Q: The target is a glyoxalase/fosfomycin resistance/dioxygenase domain-containing protein from Bacillota.

Target sequence: MLNPQLYLNGDCCKAIELYQKAFNATTDSIMYDPDKEPQKFVIHAEMHILGQRVMFSDYGGNKEHSSDSILELVATFDNETVLREAYQIMKDESTTITPIGPVFFSPCMVQFVDKFGVRWCFMV

Starting minibinder: SYSPHVQYALREVYRYVVYLYKKSGGTKDADLLALVRRYLREFNKHFRVDITLEEAMAVARRLL

Here is the predicted structure of the unmutated complex.
């Protein structure tokens, strides 16, 4: 089992909210720093996105976002409609790598870097 | 014993706790113990586990 750990340098709350909406994902736990503003700094959090545990921390990372990331999260959707709905939510402030549309192995695919610097491939 | 992801989470939380201890200029064991105890309570609540204070202190000491 491989579980991504994302270090989002203060953006965890916003990212968790975005991914909850985009994937209809469940948040398993969020541990905030009790000595900071309420619900602002995430020490550790866990979500299940499309059945995969993904973990988060604000203690790490940087504000620099690059399209040349060595890591890509590949999200496989049941159908094109769900994929397009998720991408419509995710695409704001994103950087497109491959525009949405059919490819030879999938009727619908898109590759992009989201507003938090996470690189994705959505495909059917 | 606890699952690998709970053990990983404990280390991640205590990496931050040790950072807070060092940032405060802490030199006393009592200051580290207070931070470890405070964050342990929140950890056990959120992960629904019963990590002992001695266990959490051992993790924190390894991260110093």
């Amino acid at each position: 089992m491989l579980n991504p750990q994302l270090y989002l340098n203060g953006d965890c709350c916003k990212a968790i909210e975005l991914y909850q909406k985009a994937f209809n994902a469940t948040t398993d736990s969020i541990m905030y720093d009790p000595d900071k503003e309420p619900q602002k700094f995430v020490i550790h959090a866990e979500m299940h996105i499309l059945g995969q545990r993904v973990m988060f921390s604000d203690y790490g990372g940087n504000k620099e976002h690059s399209s040349d990331s060595i890591l890509e999260l590949v999200a496989t959707f049941d159908n094109e409609t769900v994929l397009r709905e998720a991408y419509q939510i995710m695409k704001d402030e994103s950087t497109t790598i491959t525009p949405i549309g059919p490819v030879f192995f999938s009727p619908c695919m898109v590759q992009f870097v989201d507003k938090f610097g996470v690189r994705w491939c959505f495909m059917v | 014993s606890y699952s690998p992801h709970v053990q990983y989470a404990l280390r991640e939380v205590y990496r931050y706790v040790v950072y807070l201890y060092k940032k405060s200029g802490g030199t006393k064991d009592a200051d580290l113990l207070a931070l470890v105890r405070r964050y342990l309570r929140e950890f056990n609540k959120h992960f629904r586990v019963d990590i002992t204070l001695e266990e959490a202190m051992a993790v924190a000491r390894r991260l110093l």

A: All structures and binding outcomes here are a computer model's predictions, not measurements.

Q: Round 1 changes the binder by H5F+Y19M+G26S. What happens?

A: In helix 1, His5 touches target Arg53 and Tyr19 touches target Tyr59, while Gly26, in a loop, has no steady contact. The modelled interaction gets stronger, and this design becomes the reference for further changes. Phe5 reaches target Asn3 and Met55 as well as Arg53, Met19 stays against Tyr59, and Ser26 finds no lasting partner. Binder Tyr8 also gains contact with target His44. Broader packing may contribute, but no single change can be credited.

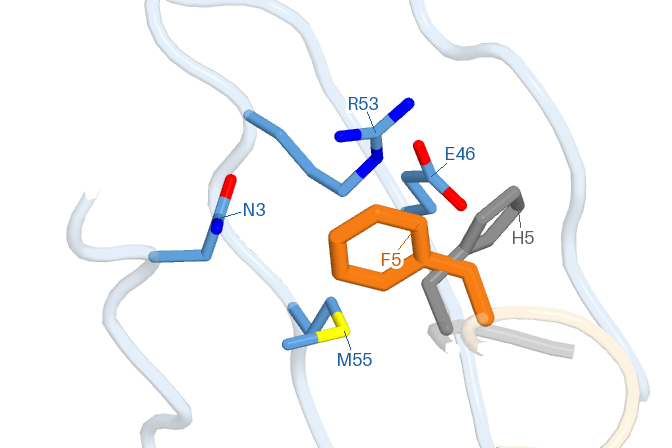
H5F, with the old side chain in gray, the new one in orange, and target Asn3, Glu46, Arg53 and Met55 in blue. These views use one predicted model apiece and draw its polar contacts as dashes; the text goes by what most predictions agree on, which may be fewer bonds.

Q: What about E12M+F47H in round 2?

A: Glu12, in helix 1, hydrogen-bonds to target Tyr7, and Phe47, in helix 2, lies against target Ser29, Met31 and His44. The variant is predicted to bind far worse, so the reference stays. It cannot be placed reliably on the target. Losing either the hydrogen bond or the nonpolar ring could be responsible.

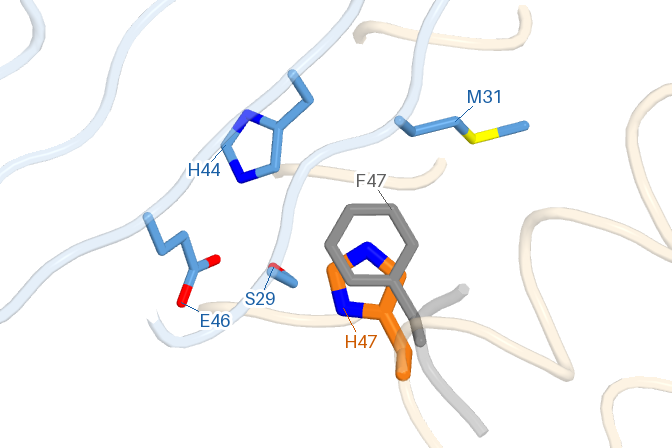
F47H with target Ser29, Met31, His44 and Glu46.

Q: Round 3 is A9N. Where does that alanine sit?

A: In helix 1, against target His44. The change is expected to hurt badly and is dropped. No dependable bound structure emerges, but a larger, polar side chain plausibly fits poorly so close to the target's strand.

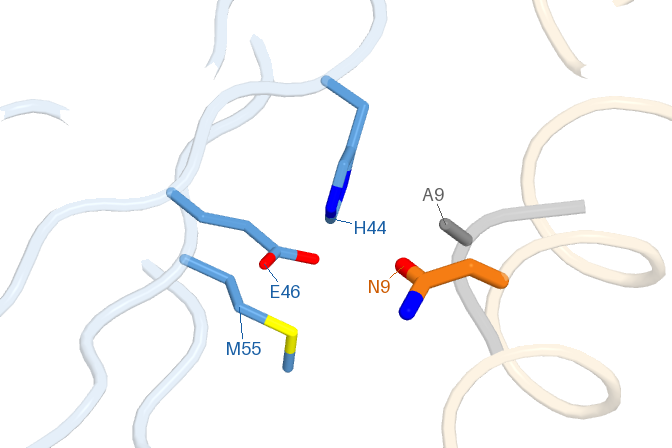
A9N beside target His44, Glu46 and Met55.

Q: How does Y8L fare in round 4?

A: Tyr8, in helix 1, hydrogen-bonds to target Gln5 and rests against Gln5, His44 and Met55. This design is predicted to bind more weakly and is set aside. Leu8 retains only the Met55 contact, suggesting that a nonpolar chain cannot replace tyrosine's broad ring and hydroxyl.

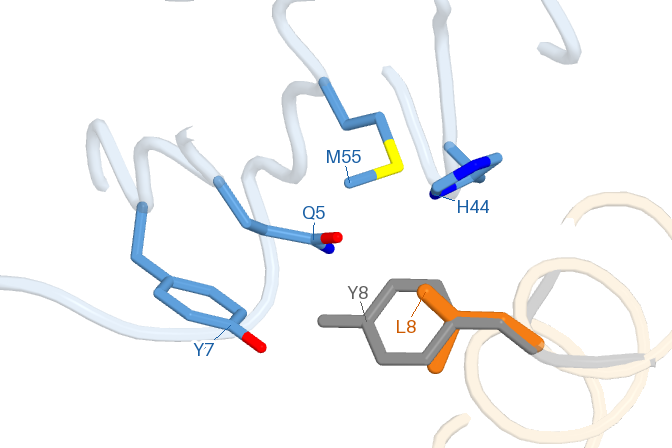
Y8L among target Gln5, Tyr7, His44 and Met55.

Q: And Y16W+R38M in round 5?

A: Tyr16, in helix 1, hydrogen-bonds to target Asp33 and nestles among Phe41, Ile43 and Tyr59. Arg38, in helix 2, touches target Pro34 and forms a salt bridge with Asp35. The modelled interaction gets much weaker, and neither change is kept. The new contacts are too uncertain to describe. Tryptophan may be too bulky, and methionine has no charge to pair with aspartate, but their effects cannot be separated.

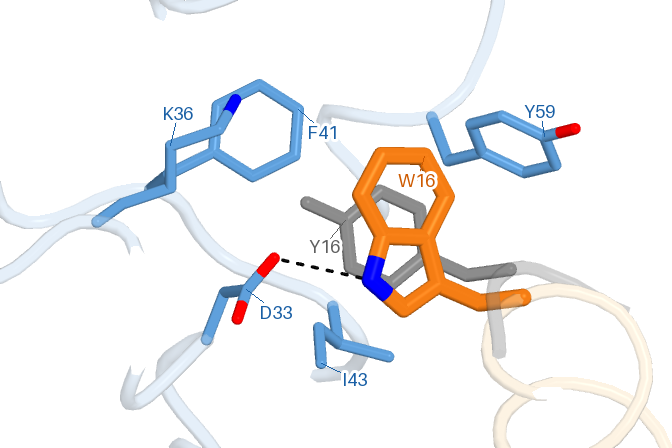
Y16W with target Asp33, Lys36, Phe41, Ile43 and Tyr59.

Q: Round 6 combines Y8R+E12R+Y16H. What follows?

A: These helix 1 residues hydrogen-bond to target Gln5, Tyr7 and Asp33, respectively. Predicted binding is far worse, leaving the reference in place. No convincing arrangement of the complex appears, perhaps because reversing a charge while replacing both tyrosines disrupts too much of the binding face.

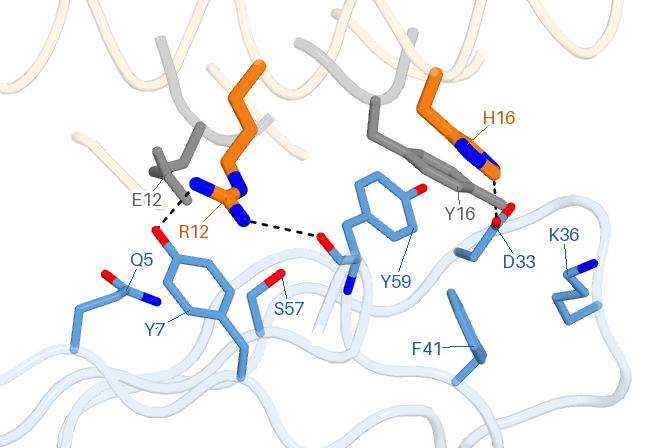
Y16H and E12R with target residues including Gln5, Tyr7, Asp33 and Tyr59.

Q: What does R15M do in round 7?

A: Arg15, in helix 1, lies along target Tyr59 and hydrogen-bonds to its backbone. The change is expected to hurt and is not kept. Met15 only grazes Tyr59 and its side chain cannot donate a hydrogen bond, which probably loosens the hold on that target loop.

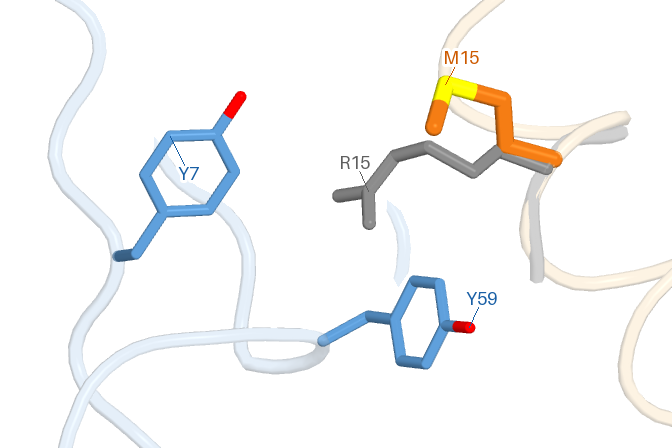
R15M near target Tyr7 and Tyr59.

Q: Round 8 brings F5Y+E12Q+M19Y. How does it compare?

A: Binder Phe5 touches target Asn3, Arg53 and Met55, Glu12 bonds to target Tyr7, and Met19 meets target Tyr59. Predicted binding is about the same, so the reference stands. Tyr5 adds a hydrogen bond to Asn3 but loses Met55, Gln12 keeps the Tyr7 bond and touches target His44, and Tyr19 still meets Tyr59. Position 12 may need hydrogen bonding at a suitable reach more than charge, although the changes could offset one another.

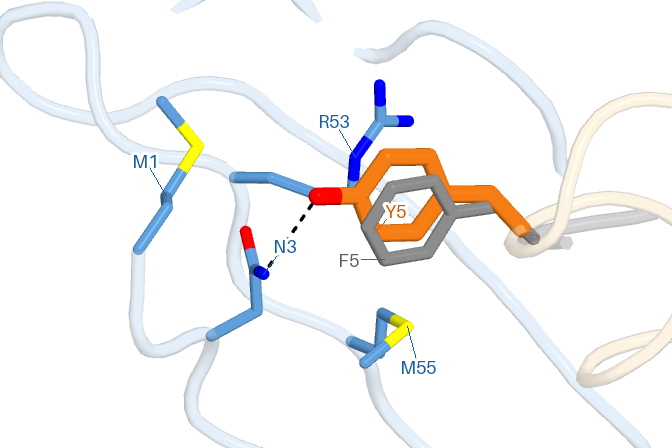
F5Y with target Met1, Asn3, Arg53 and Met55.

Q: What comes of F5D+Y16W in round 9?

A: Phe5 sits against target Asn3, Arg53 and Met55, and Tyr16 against target Asp33, Phe41, Ile43 and Tyr59. The variant is predicted to bind much more weakly and is discarded. Its position on the target is unresolved. Tryptophan at 16 again accompanies a large loss, which casts suspicion on it, but aspartate at 5 could also contribute.

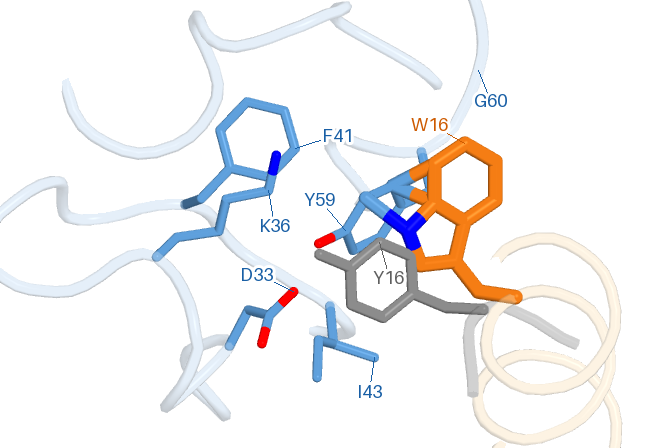
Y16W amid target residues including Asp33, Phe41, Ile43 and Tyr59.

Q: Round 10 is V13I. What is the effect?

A: Val13, in helix 1, fits against target Met31 and Ile43. The modelled interaction gets far weaker, so valine stays. Ile13 touches the same residues, but binder Phe47 loses target Ser29 and Met31. The extra carbon may act as a wedge, disturbing how the neighbouring helix sits.

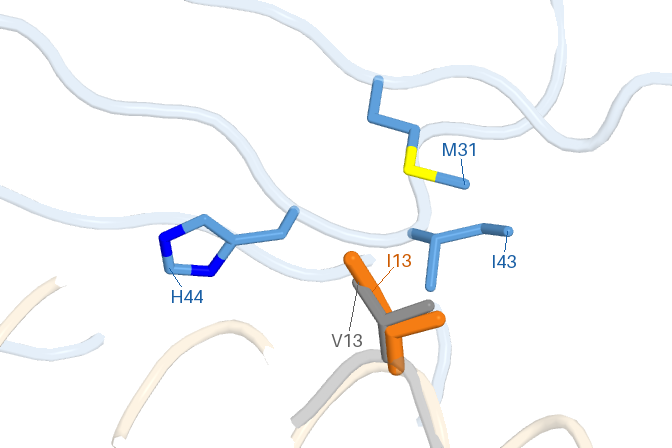
V13I beside target Met31, Ile43 and His44.

Q: And H46V in round 11?

A: His46, in helix 2, touches target Met31. The variant is predicted to bind more tightly and becomes the reference. Val46 keeps that contact, while binder Glu42 loses one with target Pro34. The contacts do not explain the gain, though a compact nonpolar side chain may suit methionine better than histidine does.

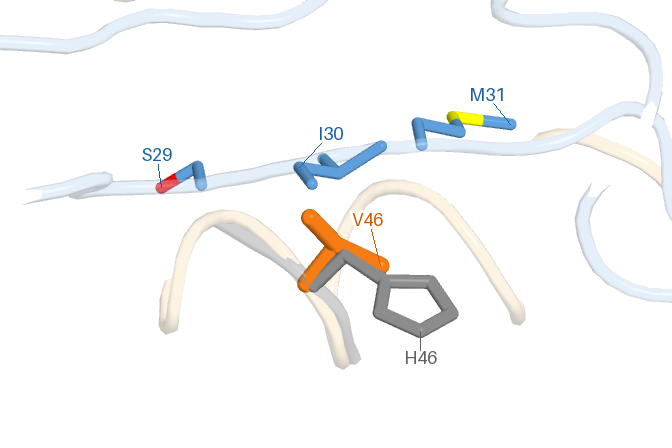
H46V with target Ser29, Ile30 and Met31.

Q: How does round 12 go, with E12H?

A: In the current reference, Glu12 hydrogen-bonds to target Tyr7 and touches His44. Histidine is expected to hurt greatly and is rejected. His12 bonds to His44 instead of Tyr7, and binder Arg15 loses both its hydrogen bond and its packing with target Tyr59. Switching partners may shift the helix away from that loop.

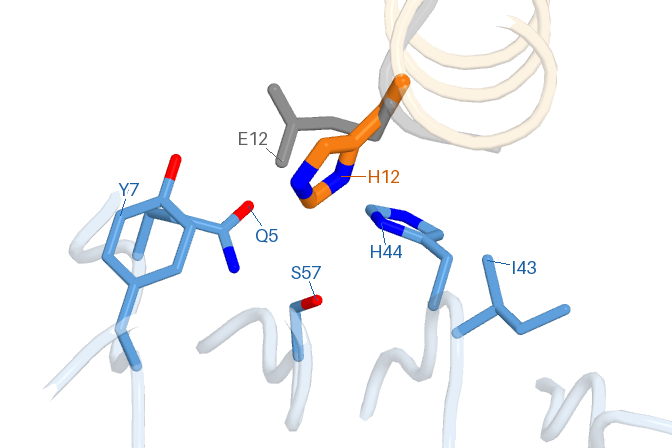
E12H among target Gln5, Tyr7, Ile43, His44 and Ser57.

Q: What about E12D+F43D in round 13?

A: Glu12 bonds to target Tyr7, and Phe43, in helix 2, leans on target Met31. This design is predicted to bind far worse, and the reference holds. Asp12 bonds to target Gln5 and His44 in place of Tyr7, while binder Tyr8 loses its bond to Gln5. Asp43 still touches Met31. The shorter reach at 12, a charge against methionine at 43, or both may be to blame.

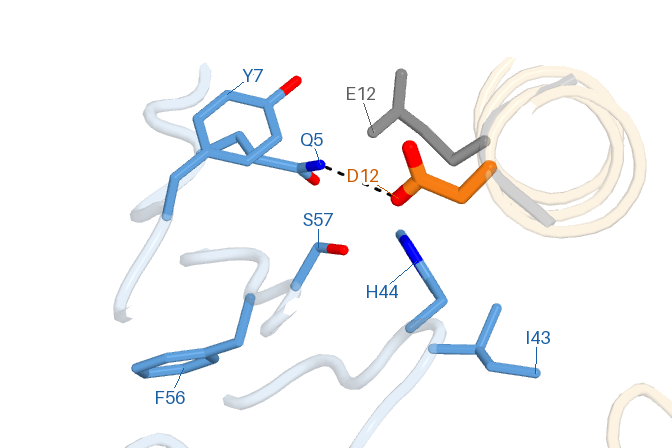
E12D with target residues including Gln5, Tyr7 and His44.

Q: Round 14 pairs F5D+Y39W. What happens there?

A: Phe5 now touches target Asn3 and Arg53. Tyr39, in helix 2, covers target Met31, Asp33, Pro34 and Ile43 and hydrogen-bonds to Asp33 and Asp35. The modelled interaction gets much weaker, so both changes are dropped. Trp39 keeps the packing but not the hydrogen bonds, Asp5 forms a salt bridge with Arg53 but leaves Asn3, and binder Ala9 loses target His44. The new charge pair apparently cannot make up for these losses.

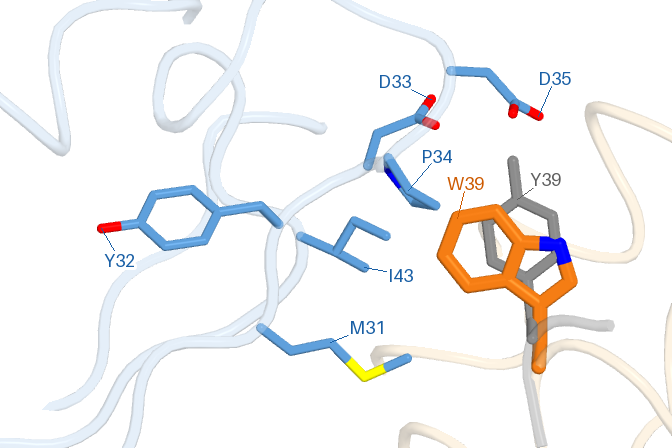
Y39W with target residues including Met31, Asp33, Pro34 and Asp35.

Q: How does F5H+Y14M fare in round 15?

A: Phe5 rests against target Asn3 and Arg53, whereas Tyr14, in helix 1, has no steady target contact. Together the changes are expected to help, and the variant becomes the reference. The restored His5 touches Arg53 and hydrogen-bonds to target Glu46, while Met14 has no regular partner. Binder Tyr8 gains a bond to target Tyr7, and Val46 reaches target Ser29 and Ile30. The added polar links may matter, but Met14 could act indirectly. This also cautions against crediting phenylalanine for round 1.

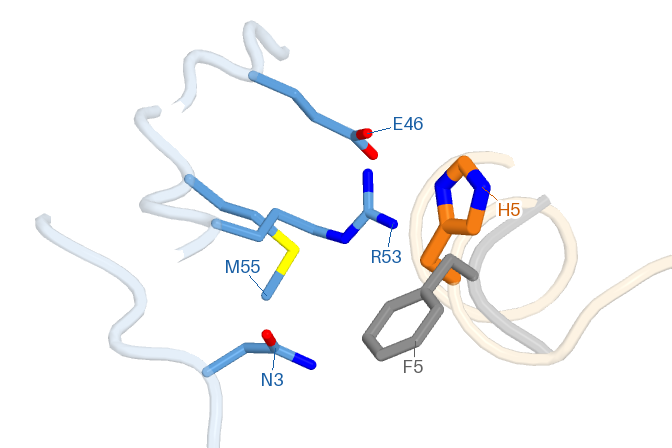
F5H beside target Asn3, Glu46, Arg53 and Met55.

Q: What does A9S do in round 16?

A: Ala9 sits against target His44. With serine, the design is predicted to bind worse, so alanine remains. Ser9 hydrogen-bonds to target His44 and Glu46, and binder Glu12 and His5 gain packing against those residues, respectively. However, binder Tyr8 loses its bond to target Tyr7 and its His44 contact, and Val46 loses target Ser29. As asparagine also suggests, this spot seems to favor a small nonpolar group.

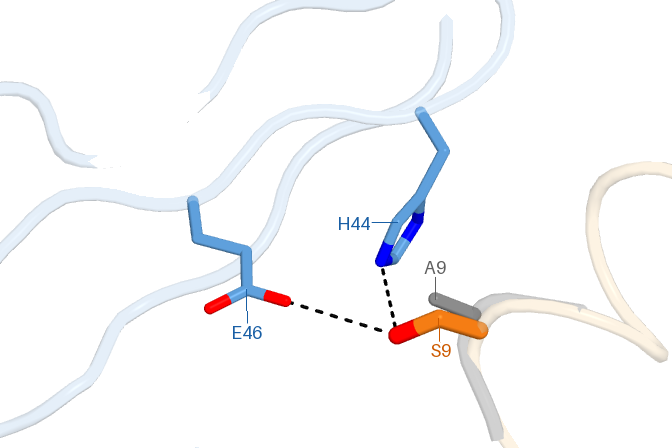
A9S with target His44 and Glu46.

Q: And Y8M in round 17?

A: Tyr8 hydrogen-bonds to target Gln5 and Tyr7 and touches Gln5, His44 and Met55. The modelled interaction gets weaker, and the reference is unchanged. Met8 contacts only Met55, binder His5 loses its bond to target Glu46, and Val46 loses target Ile30. Like leucine, methionine seems to supply only part of what tyrosine offers.

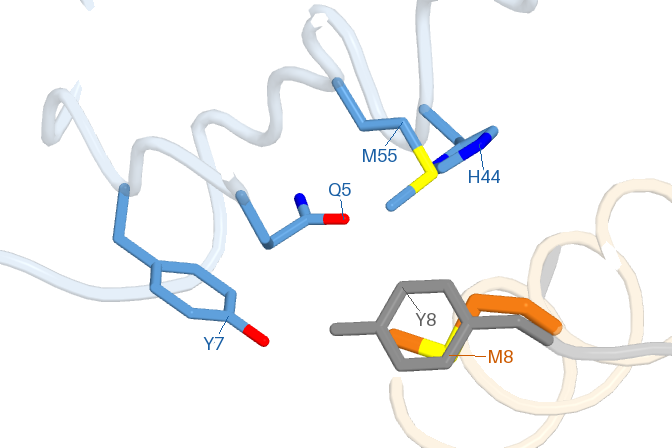
Y8M among target Gln5, Tyr7, His44 and Met55.

Q: Round 18 is V13L+R38F+E42I. What is the result?

A: Val13 touches target Met31 and Ile43, Arg38 pairs with target Asp35, and Glu42, in helix 2, touches Met31. The combination is expected to hurt severely and is not carried forward. There is no trustworthy complex to inspect. Crowding at 13 would fit the isoleucine result, though removing the salt bridge or altering position 42 may also count.

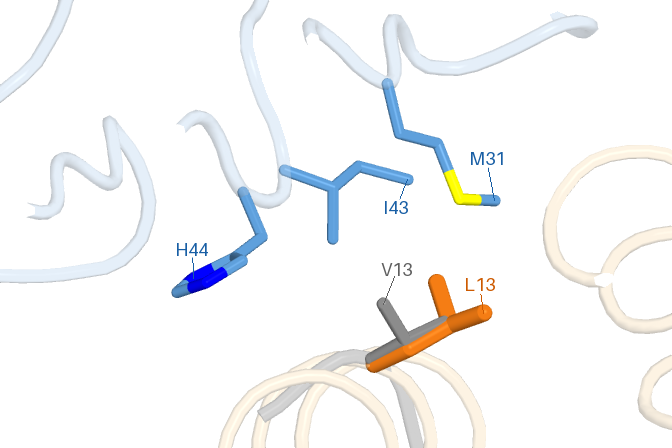
V13L, with the variant laid onto the reference's pose, near target Met31, Ile43 and His44.

Q: Which design comes out best overall?

A: The one from round 15, which is predicted to bind far better than the start. It carries Y14M+Y19M+G26S+H46V, with position 5 back at histidine.

Final sequence: SYSPHVQYALREVMRYVVMLYKKSGSTKDADLLALVRRYLREFNKVFRVDITLEEAMAVARRLL

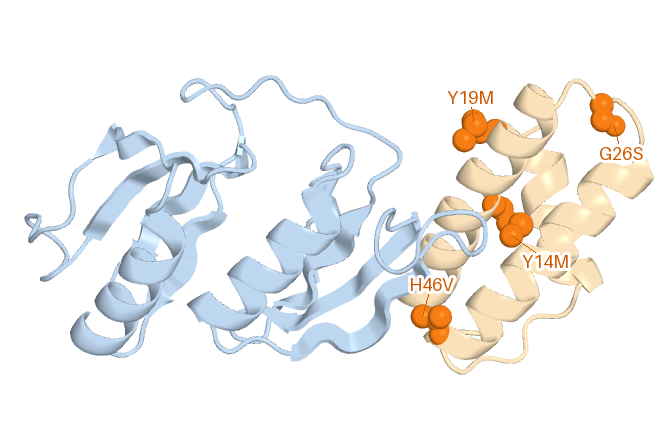
The whole final complex, with the target pale blue, the binder pale orange, and side chains that differ from the start as orange spheres.

Q: What does this target want from a binder?

A: Along binder helix 1, the predictions favor side chains that combine packing with well-placed hydrogen bonds: Tyr8 for target Gln5 and Tyr7, Arg15 for target Tyr59, and probably Tyr16 for target Asp33 and its nonpolar neighbours. Position 12 does best with glutamate, or possibly glutamine, reaching target Tyr7. Ala9 and Val13 appear to need their small, nonpolar shapes. Position 5 accepts several rings, with histidine offering a bond to target Glu46.

On helix 2, they favor nonpolar Phe43, Val46 and Phe47 over the target strands around Met31 and His44, with Tyr39 and Arg38 engaging the target's acidic Asp33 to Asp35 loop. Only position 46 is changed alone there, so the other preferences are less certain.

The predictions argue against extra bulk at 9 or 13, swapping Tyr8 or Arg15 for purely nonpolar chains, and histidine at 12. More tentatively, they disfavor tryptophan at 16 or 39 and aspartate at 5, 12 or 43. A new hydrogen bond or salt bridge is not expected to help here when it comes at the cost of the surrounding contacts.